Target, a type II toxin-antitoxin system HicB family antitoxin from Ignavibacteriota (possibly a single domain): MEAHLEIRIPVVVFKDEDDDIWYAYSPVLEITGYGENEDEAKASFEIVLQETIEYMVTHDTLEAELRRLGWKKAKGRQTPPAMETLLKKDEGLRRMMATQHSLSYRPVPVIQ

Starting binder, a 112-residue nanobody (VHH): EVQLVESGGGLVQAGGSLRLSCVASGITFSSFHMAWYRQPPGNERDWVATIFNGVTRYADSVKGRFTVSRDNAKNTLYLQMNSLEPEDTATYYCWDKLRKIWGQGTLVTVSS

The site on the target comprised strand residues F14, D16, I21, Y23, Y25, E30, T32 and Y34, loop residues D18, D19 and D90, and a helical stretch from E91 to M96. Numbering is sequential along each chain, not by an antibody scheme. All structures and binding effects described here were predicted, not measured. Each round altered the best binder so far, termed the template.

Round 1 combined F52K in CDR2 with R99K in CDR3. F52 had rested against target F14, Y23, Y25, T32 and M96, while R99 had formed a salt bridge with target E91 and lain against R95. With both substitutions, the binder was expected to bind far less tightly. No reliable complex emerged. Burying a charge among aromatic rings may have been costly, but the two effects could not be separated.

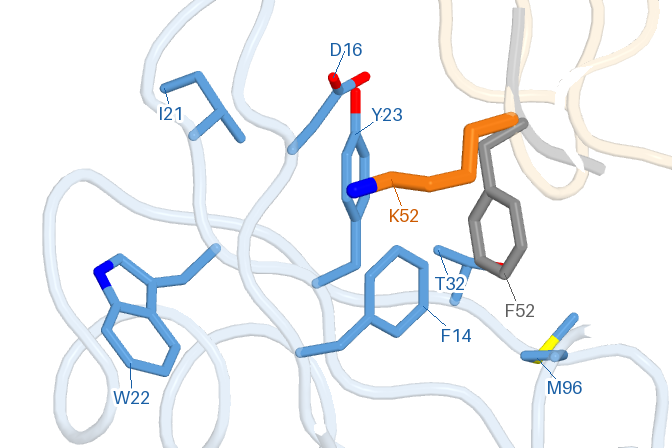
F52K overlaid on the template's pose near target F14, Y23 and M96, with the old side chain gray, the new one orange and target residues blue. These views use one predicted model apiece and draw its polar contacts as dashes; the text follows the consensus of the predictions, so the two can differ.

Round 2 made F52W alone, at the same largely aromatic patch. The predicted effect on binding was strongly unfavorable. The binder again could not be placed with confidence, perhaps because the larger indole did not fit.

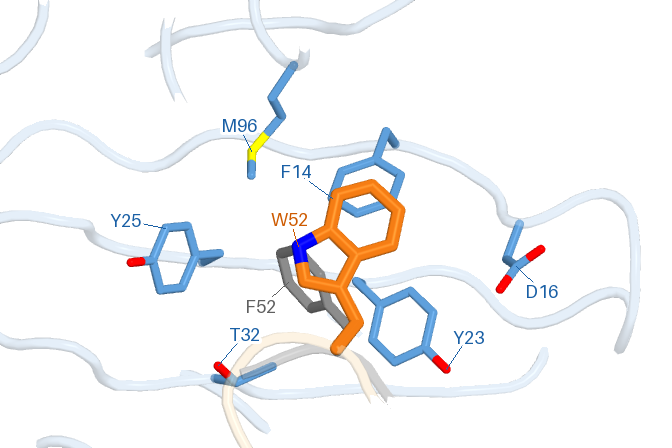
F52W overlaid on the template's pose near target F14, Y23, Y25 and M96.

Round 3 tested L98F in CDR3, where leucine had contacted target G92, R95 and M96. On this prediction, binding would be about the same, and the template stood. The ring kept those neighbors and reached target F14, but small losses elsewhere, including binder Y37's hydrogen bond to target D18, may have offset the gain.

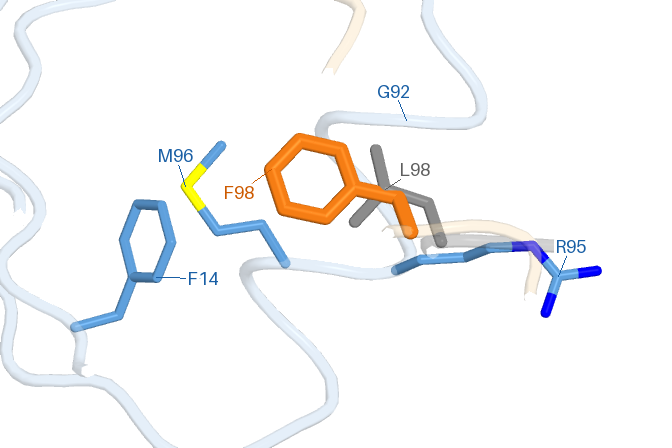
L98F with target F14, G92, R95 and M96.

Round 4 introduced R99L, replacing the arginine that had paired with target E91 while lying close to positively charged R95. The model expected binding to rise, and this variant became the template. Leucine gave up the salt bridge but still touched R95. Binder F32 gained contact with target M96, while binder S30 and S31 lost their hydrogen bonds to target D90. Relief of repulsion from R95 probably outweighed the losses.

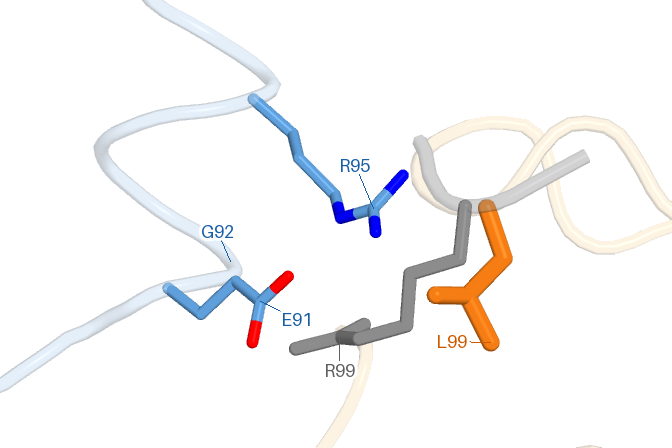
R99L with target E91, G92 and R95.

Round 5 paired H33F in CDR1 with N53R in CDR2. H33 had touched target F14 and hydrogen-bonded to D16; N53 had touched target Y25 and hydrogen-bonded to T32 and the E30 backbone. The binder was expected to bind more tightly, and both substitutions were carried forward. F33 lay against target F14, D16 and Y23, while R53 hydrogen-bonded to target Y25 and formed a salt bridge with D90. Aromatic packing and charge pairing were both plausible contributors, though neither was tested alone.

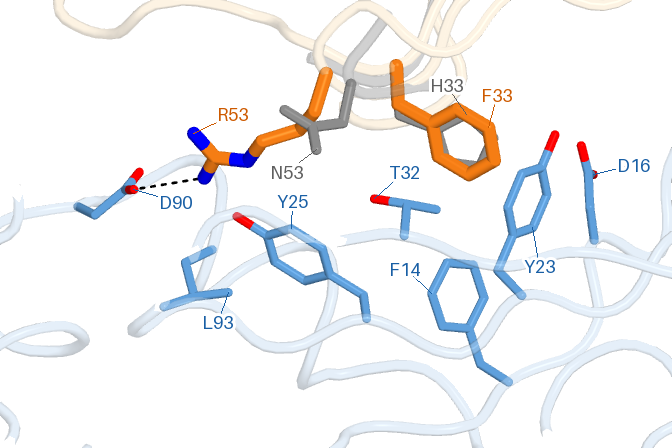
H33F and N53R with target F14, D16, Y23, Y25 and D90.

Round 6 made L99K, where leucine had only grazed target R95. The predicted effect was unfavorable, and L99 was retained. Lysine put a positive charge back beside R95, and binder F29 lost contact with that residue. This supported the inference that charge repulsion mattered here.

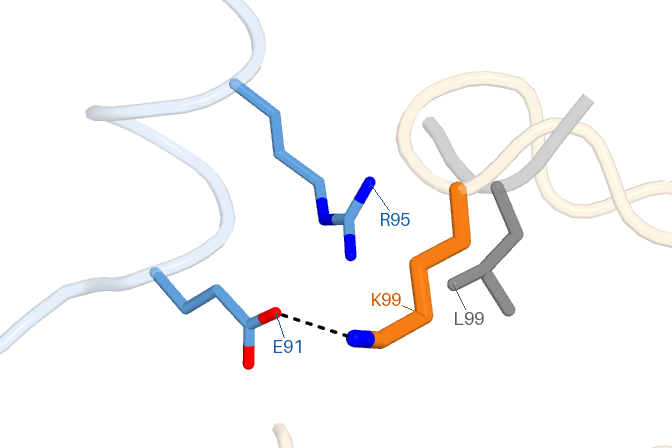
L99K with target E91 and R95.

Round 7 combined F29I in CDR1 with R57F in CDR2. F29 had covered target E91, G92 and R95; R57 had formed a salt bridge with target D19 and touched I21 and Y34. On this prediction, the pair would make binding much weaker. F57 met target Y23 and Y34 but could not pair with D19. I29 had no persistent partner, and binder F32 also left the target helix, suggesting that CDR1 had loosened.

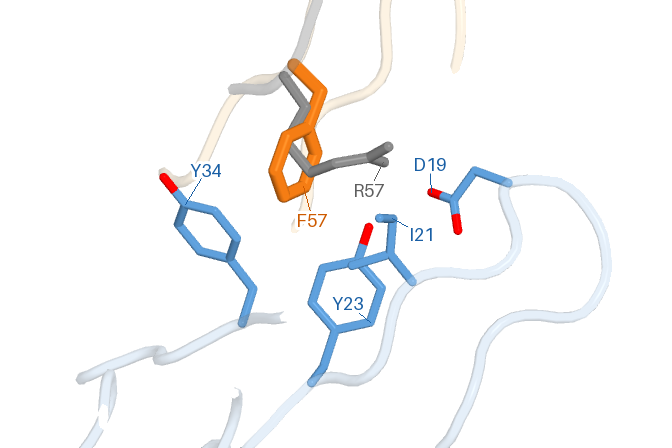
R57F with target D19, I21, Y23 and Y34.

Round 8 tested F33K, replacing the ring that lay against target F14, D16 and Y23. The model expected binding to fall sharply. Lysine formed salt bridges with target D16 and D19, but the aromatic contacts disappeared and binder F29 lost its hold on the helix. The new charge pairs apparently could not replace that packing.

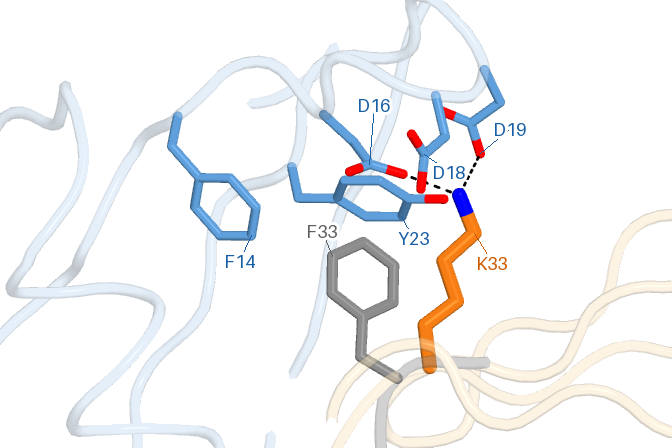
F33K with target F14, D16, D18, D19 and Y23.

Round 9 made K97H in CDR3, where lysine had formed salt bridges with target D16 and D18. The binder was expected to bind far less tightly. Histidine hydrogen-bonded to D16 and touched D19, but made neither salt bridge. Shorter and mostly uncharged, it was probably a poor partner for this acidic cluster, even though binder K100 now paired with D18.

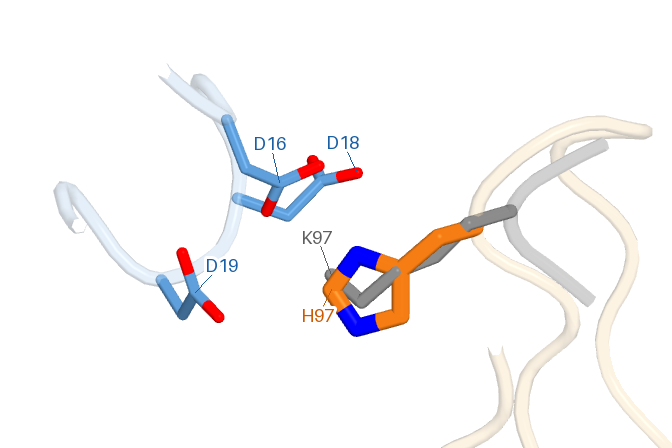
K97H with target D16, D18 and D19.

Round 10 combined F33K with R53K. F33 had contacted target F14, D16 and Y23, and R53 had engaged target Y25 and D90. The predicted effect was strongly unfavorable, with no dependable placement of the binder. Because F33K alone had already incurred a large penalty, little could be inferred about R53K.

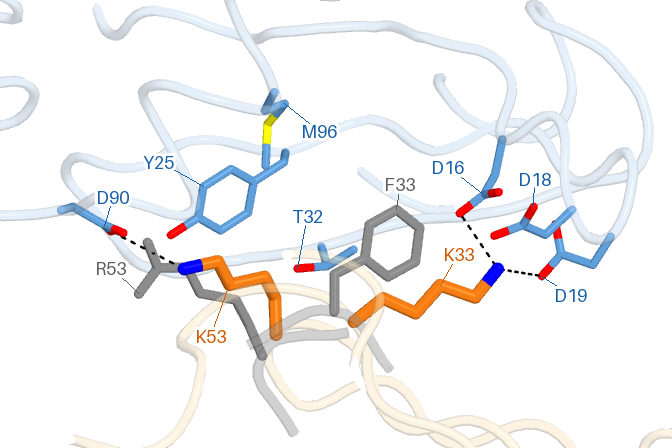
F33K and R53K with target D16, D19, Y25 and D90.

Round 11 introduced F29R, replacing the ring over target E91, G92 and R95. On this prediction, binding would be much weaker. Arginine left that surface and only brushed target D90, and a new salt bridge between binder R53 and target E30 did not compensate. Loss of the ring's flat contact with the helix was the likely cause.

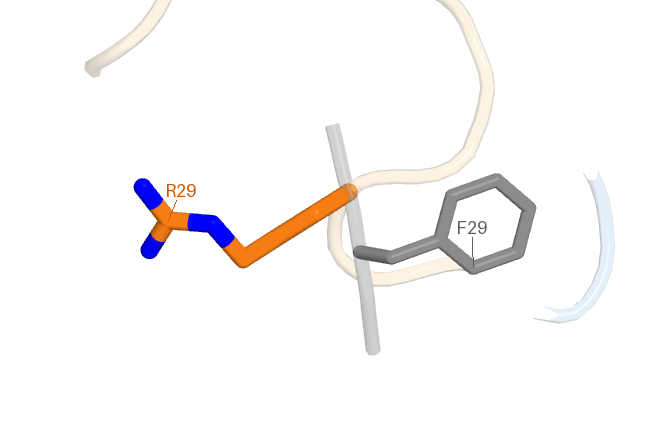
F29R with the template overlaid on the variant's pose, no target residue being near enough to draw.

Round 12 paired F29W with F52Y. F29 had lain on the target helix at E91, G92 and R95, and F52 against target F14, Y23, Y25, T32 and M96. The model expected binding to fall steeply. Y52 kept the same neighbors, whereas W29 scarcely reached E91 and binder F32 lost target L93 and M96. This pointed to a poor fit for tryptophan, without excluding a cost from the tyrosine hydroxyl.

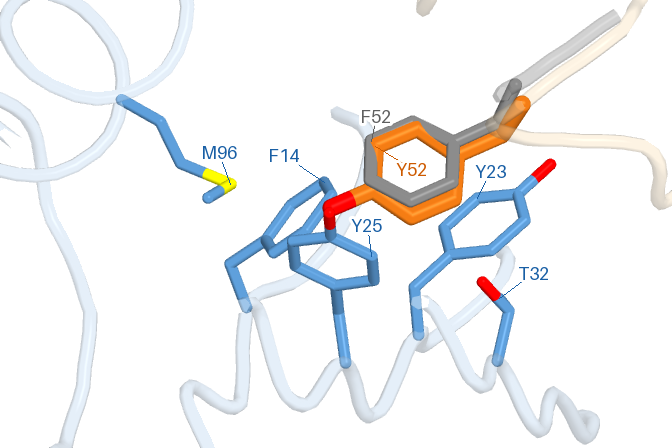
F52Y with target F14, Y23, Y25, T32 and M96.

Round 13 tested R57V, where arginine had paired with target D19 and touched I21 and Y34. The binder was expected to bind about as tightly, and the template was unchanged. Valine preserved the I21 and Y34 contacts, while binder framework residues Y37 and W47 hydrogen-bonded to D19. The salt bridge therefore seemed replaceable.

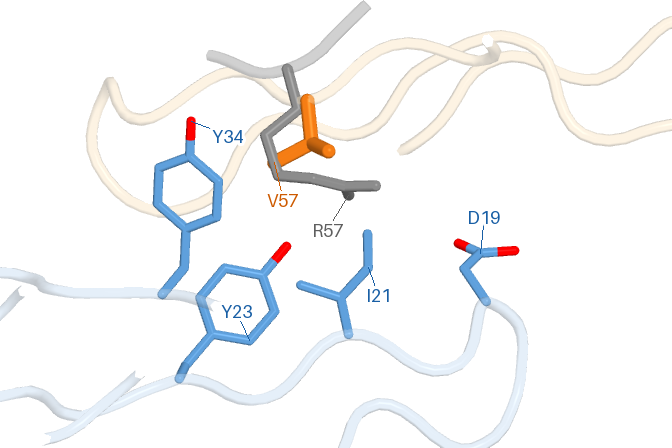
R57V with target D19, I21, Y23 and Y34.

Round 14 combined T50N in CDR2 with L99F. T50 had made only marginal contact with target D19 and Y23, as had L99 with target R95. The predicted effect was strongly unfavorable. N50 hydrogen-bonded to target D16 and D19, and F99 lay against target E91 and R95. However, binder R57 lost its salt bridge, and binder F29 and L98 lost R95, so either newcomer may have displaced existing contacts.

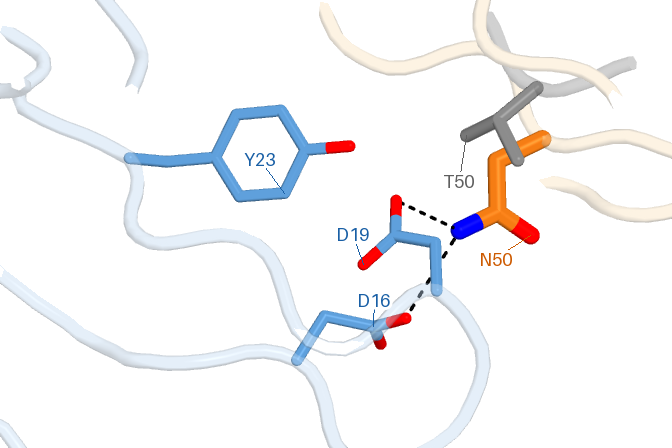
T50N with target D16, D19 and Y23.

Round 15 paired F52L with V55T, both in CDR2. F52 had contacted target F14, Y23, Y25, T32 and M96, and V55 target T32 and Y34. On this prediction, binding would be stronger, and the variant became the template. L52 kept only Y23, Y25 and T32, and T55 retained valine's neighbors. Binder R53 gained a salt bridge with target E30, and binder R57 reached target Y23. A smaller residue at 52 may have let the loop settle, although V55T could also have been responsible.

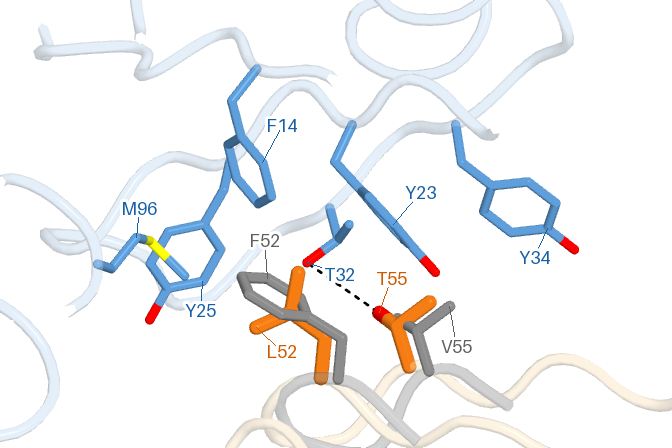
F52L and V55T with target Y23, Y25, T32 and Y34.

Round 16 made T50N alone, where threonine still lay just within reach of target D19 and Y23. The model expected binding to fall sharply. Asparagine hydrogen-bonded to both, while binder F29 lost target G92. These contacts did not explain so large a penalty, but T50N may have accounted for much of the result in round 14.

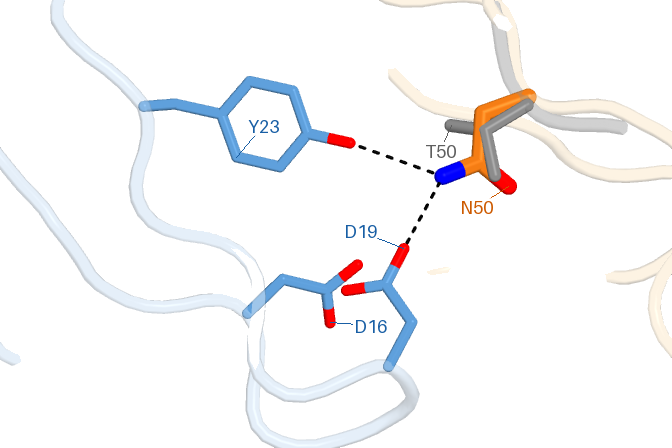
T50N with target D16, D19 and Y23.

Round 17 combined F29Q with R57Y. F29 had covered target E91, G92 and R95; R57 had paired with target D19, touched I21 and Y34, and hydrogen-bonded to Y23. The binder was expected to bind far less tightly. Q29 found no lasting partner, and Y57 kept only contact with Y23 and Y34. Given rounds 11 and 13, losing F29 was the likelier cause, though the tyrosine may have contributed.

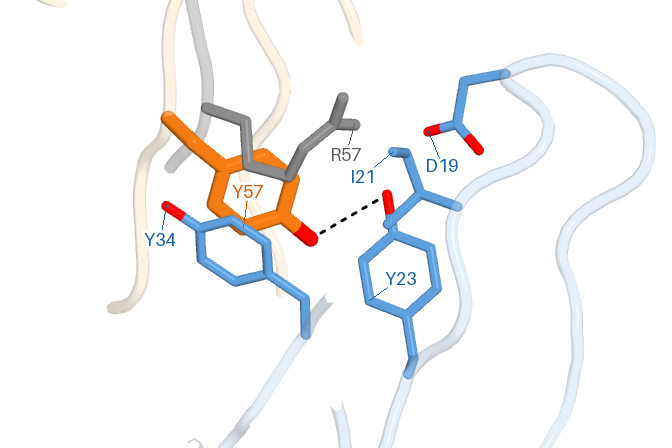
R57Y with target D19, I21, Y23 and Y34.

Round 18 tested F29M at the same helical surface of E91, G92 and R95. The predicted effect was unfavorable. Methionine made no stable contact with the target, suggesting that a flexible hydrophobic chain could not stand in for a flat ring over the exposed backbone at G92.

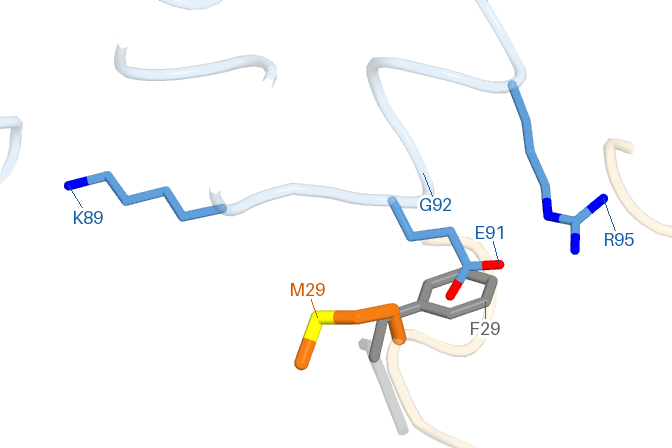
F29M with target K89, E91, G92 and R95.

Round 19 paired T28E in CDR1 with R53F. T28 had skimmed target E91, while R53 had hydrogen-bonded to target Y25 and formed salt bridges with E30 and D90. On this prediction, binding would be much weaker. F53 still touched Y25 and E30 but lost the polar interactions, and E28 made no consistent contact. The missing salt bridges, repulsion from E91, or both may have been responsible.

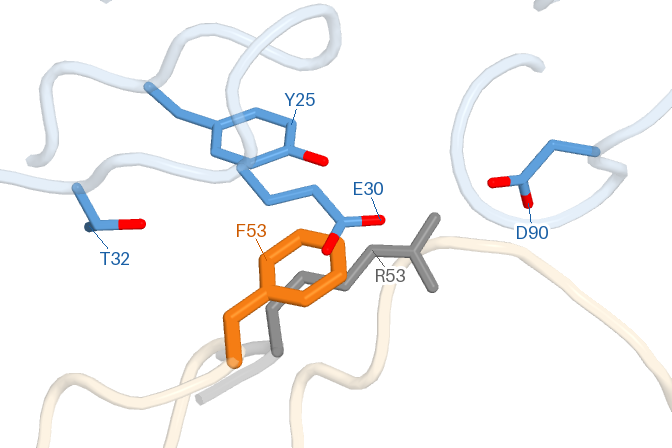
R53F with target Y25, E30, T32 and D90.

The best design was the template from round 15, carrying H33F, F52L, N53R, V55T and R99L. It had a confidently modelled interface and was predicted to bind far more tightly than the starting binder.

Final binder: EVQLVESGGGLVQAGGSLRLSCVASGITFSSFFMAWYRQPPGNERDWVATILRGTTRYADSVKGRFTVSRDNAKNTLYLQMNSLEPEDTATYYCWDKLLKIWGQGTLVTVSS

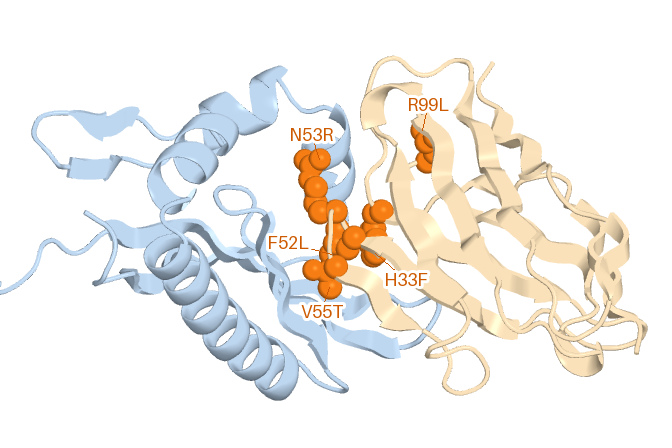
The final complex, with the target pale blue, the binder pale orange and the side chains that differ from the start as orange spheres.

Overall, the predictions favored hydrophobic cover of the target's helix and aromatic strand residues, with positive charge directed at its acidic groups. On the helix, binder F29, F32 and L98 carried the packing. Every variant that replaced F29 fared worse, whereas position 98 accepted leucine or phenylalanine. Leucine was preferred to arginine or lysine at 99, beside target R95. On the strands, the favored arrangement placed binder F33 against target F14 and Y23, with the compact pair L52 and T55 over Y23, Y25, T32 and Y34. Binder K97 matched target D16 and D18, and binder R53 matched target E30 and D90, while position 57 tolerated valine in place of arginine. The predictions argued against tryptophan at 52, asparagine at 50, histidine at 97, positive charge at 99, and trading the ring at 33 for salt bridges.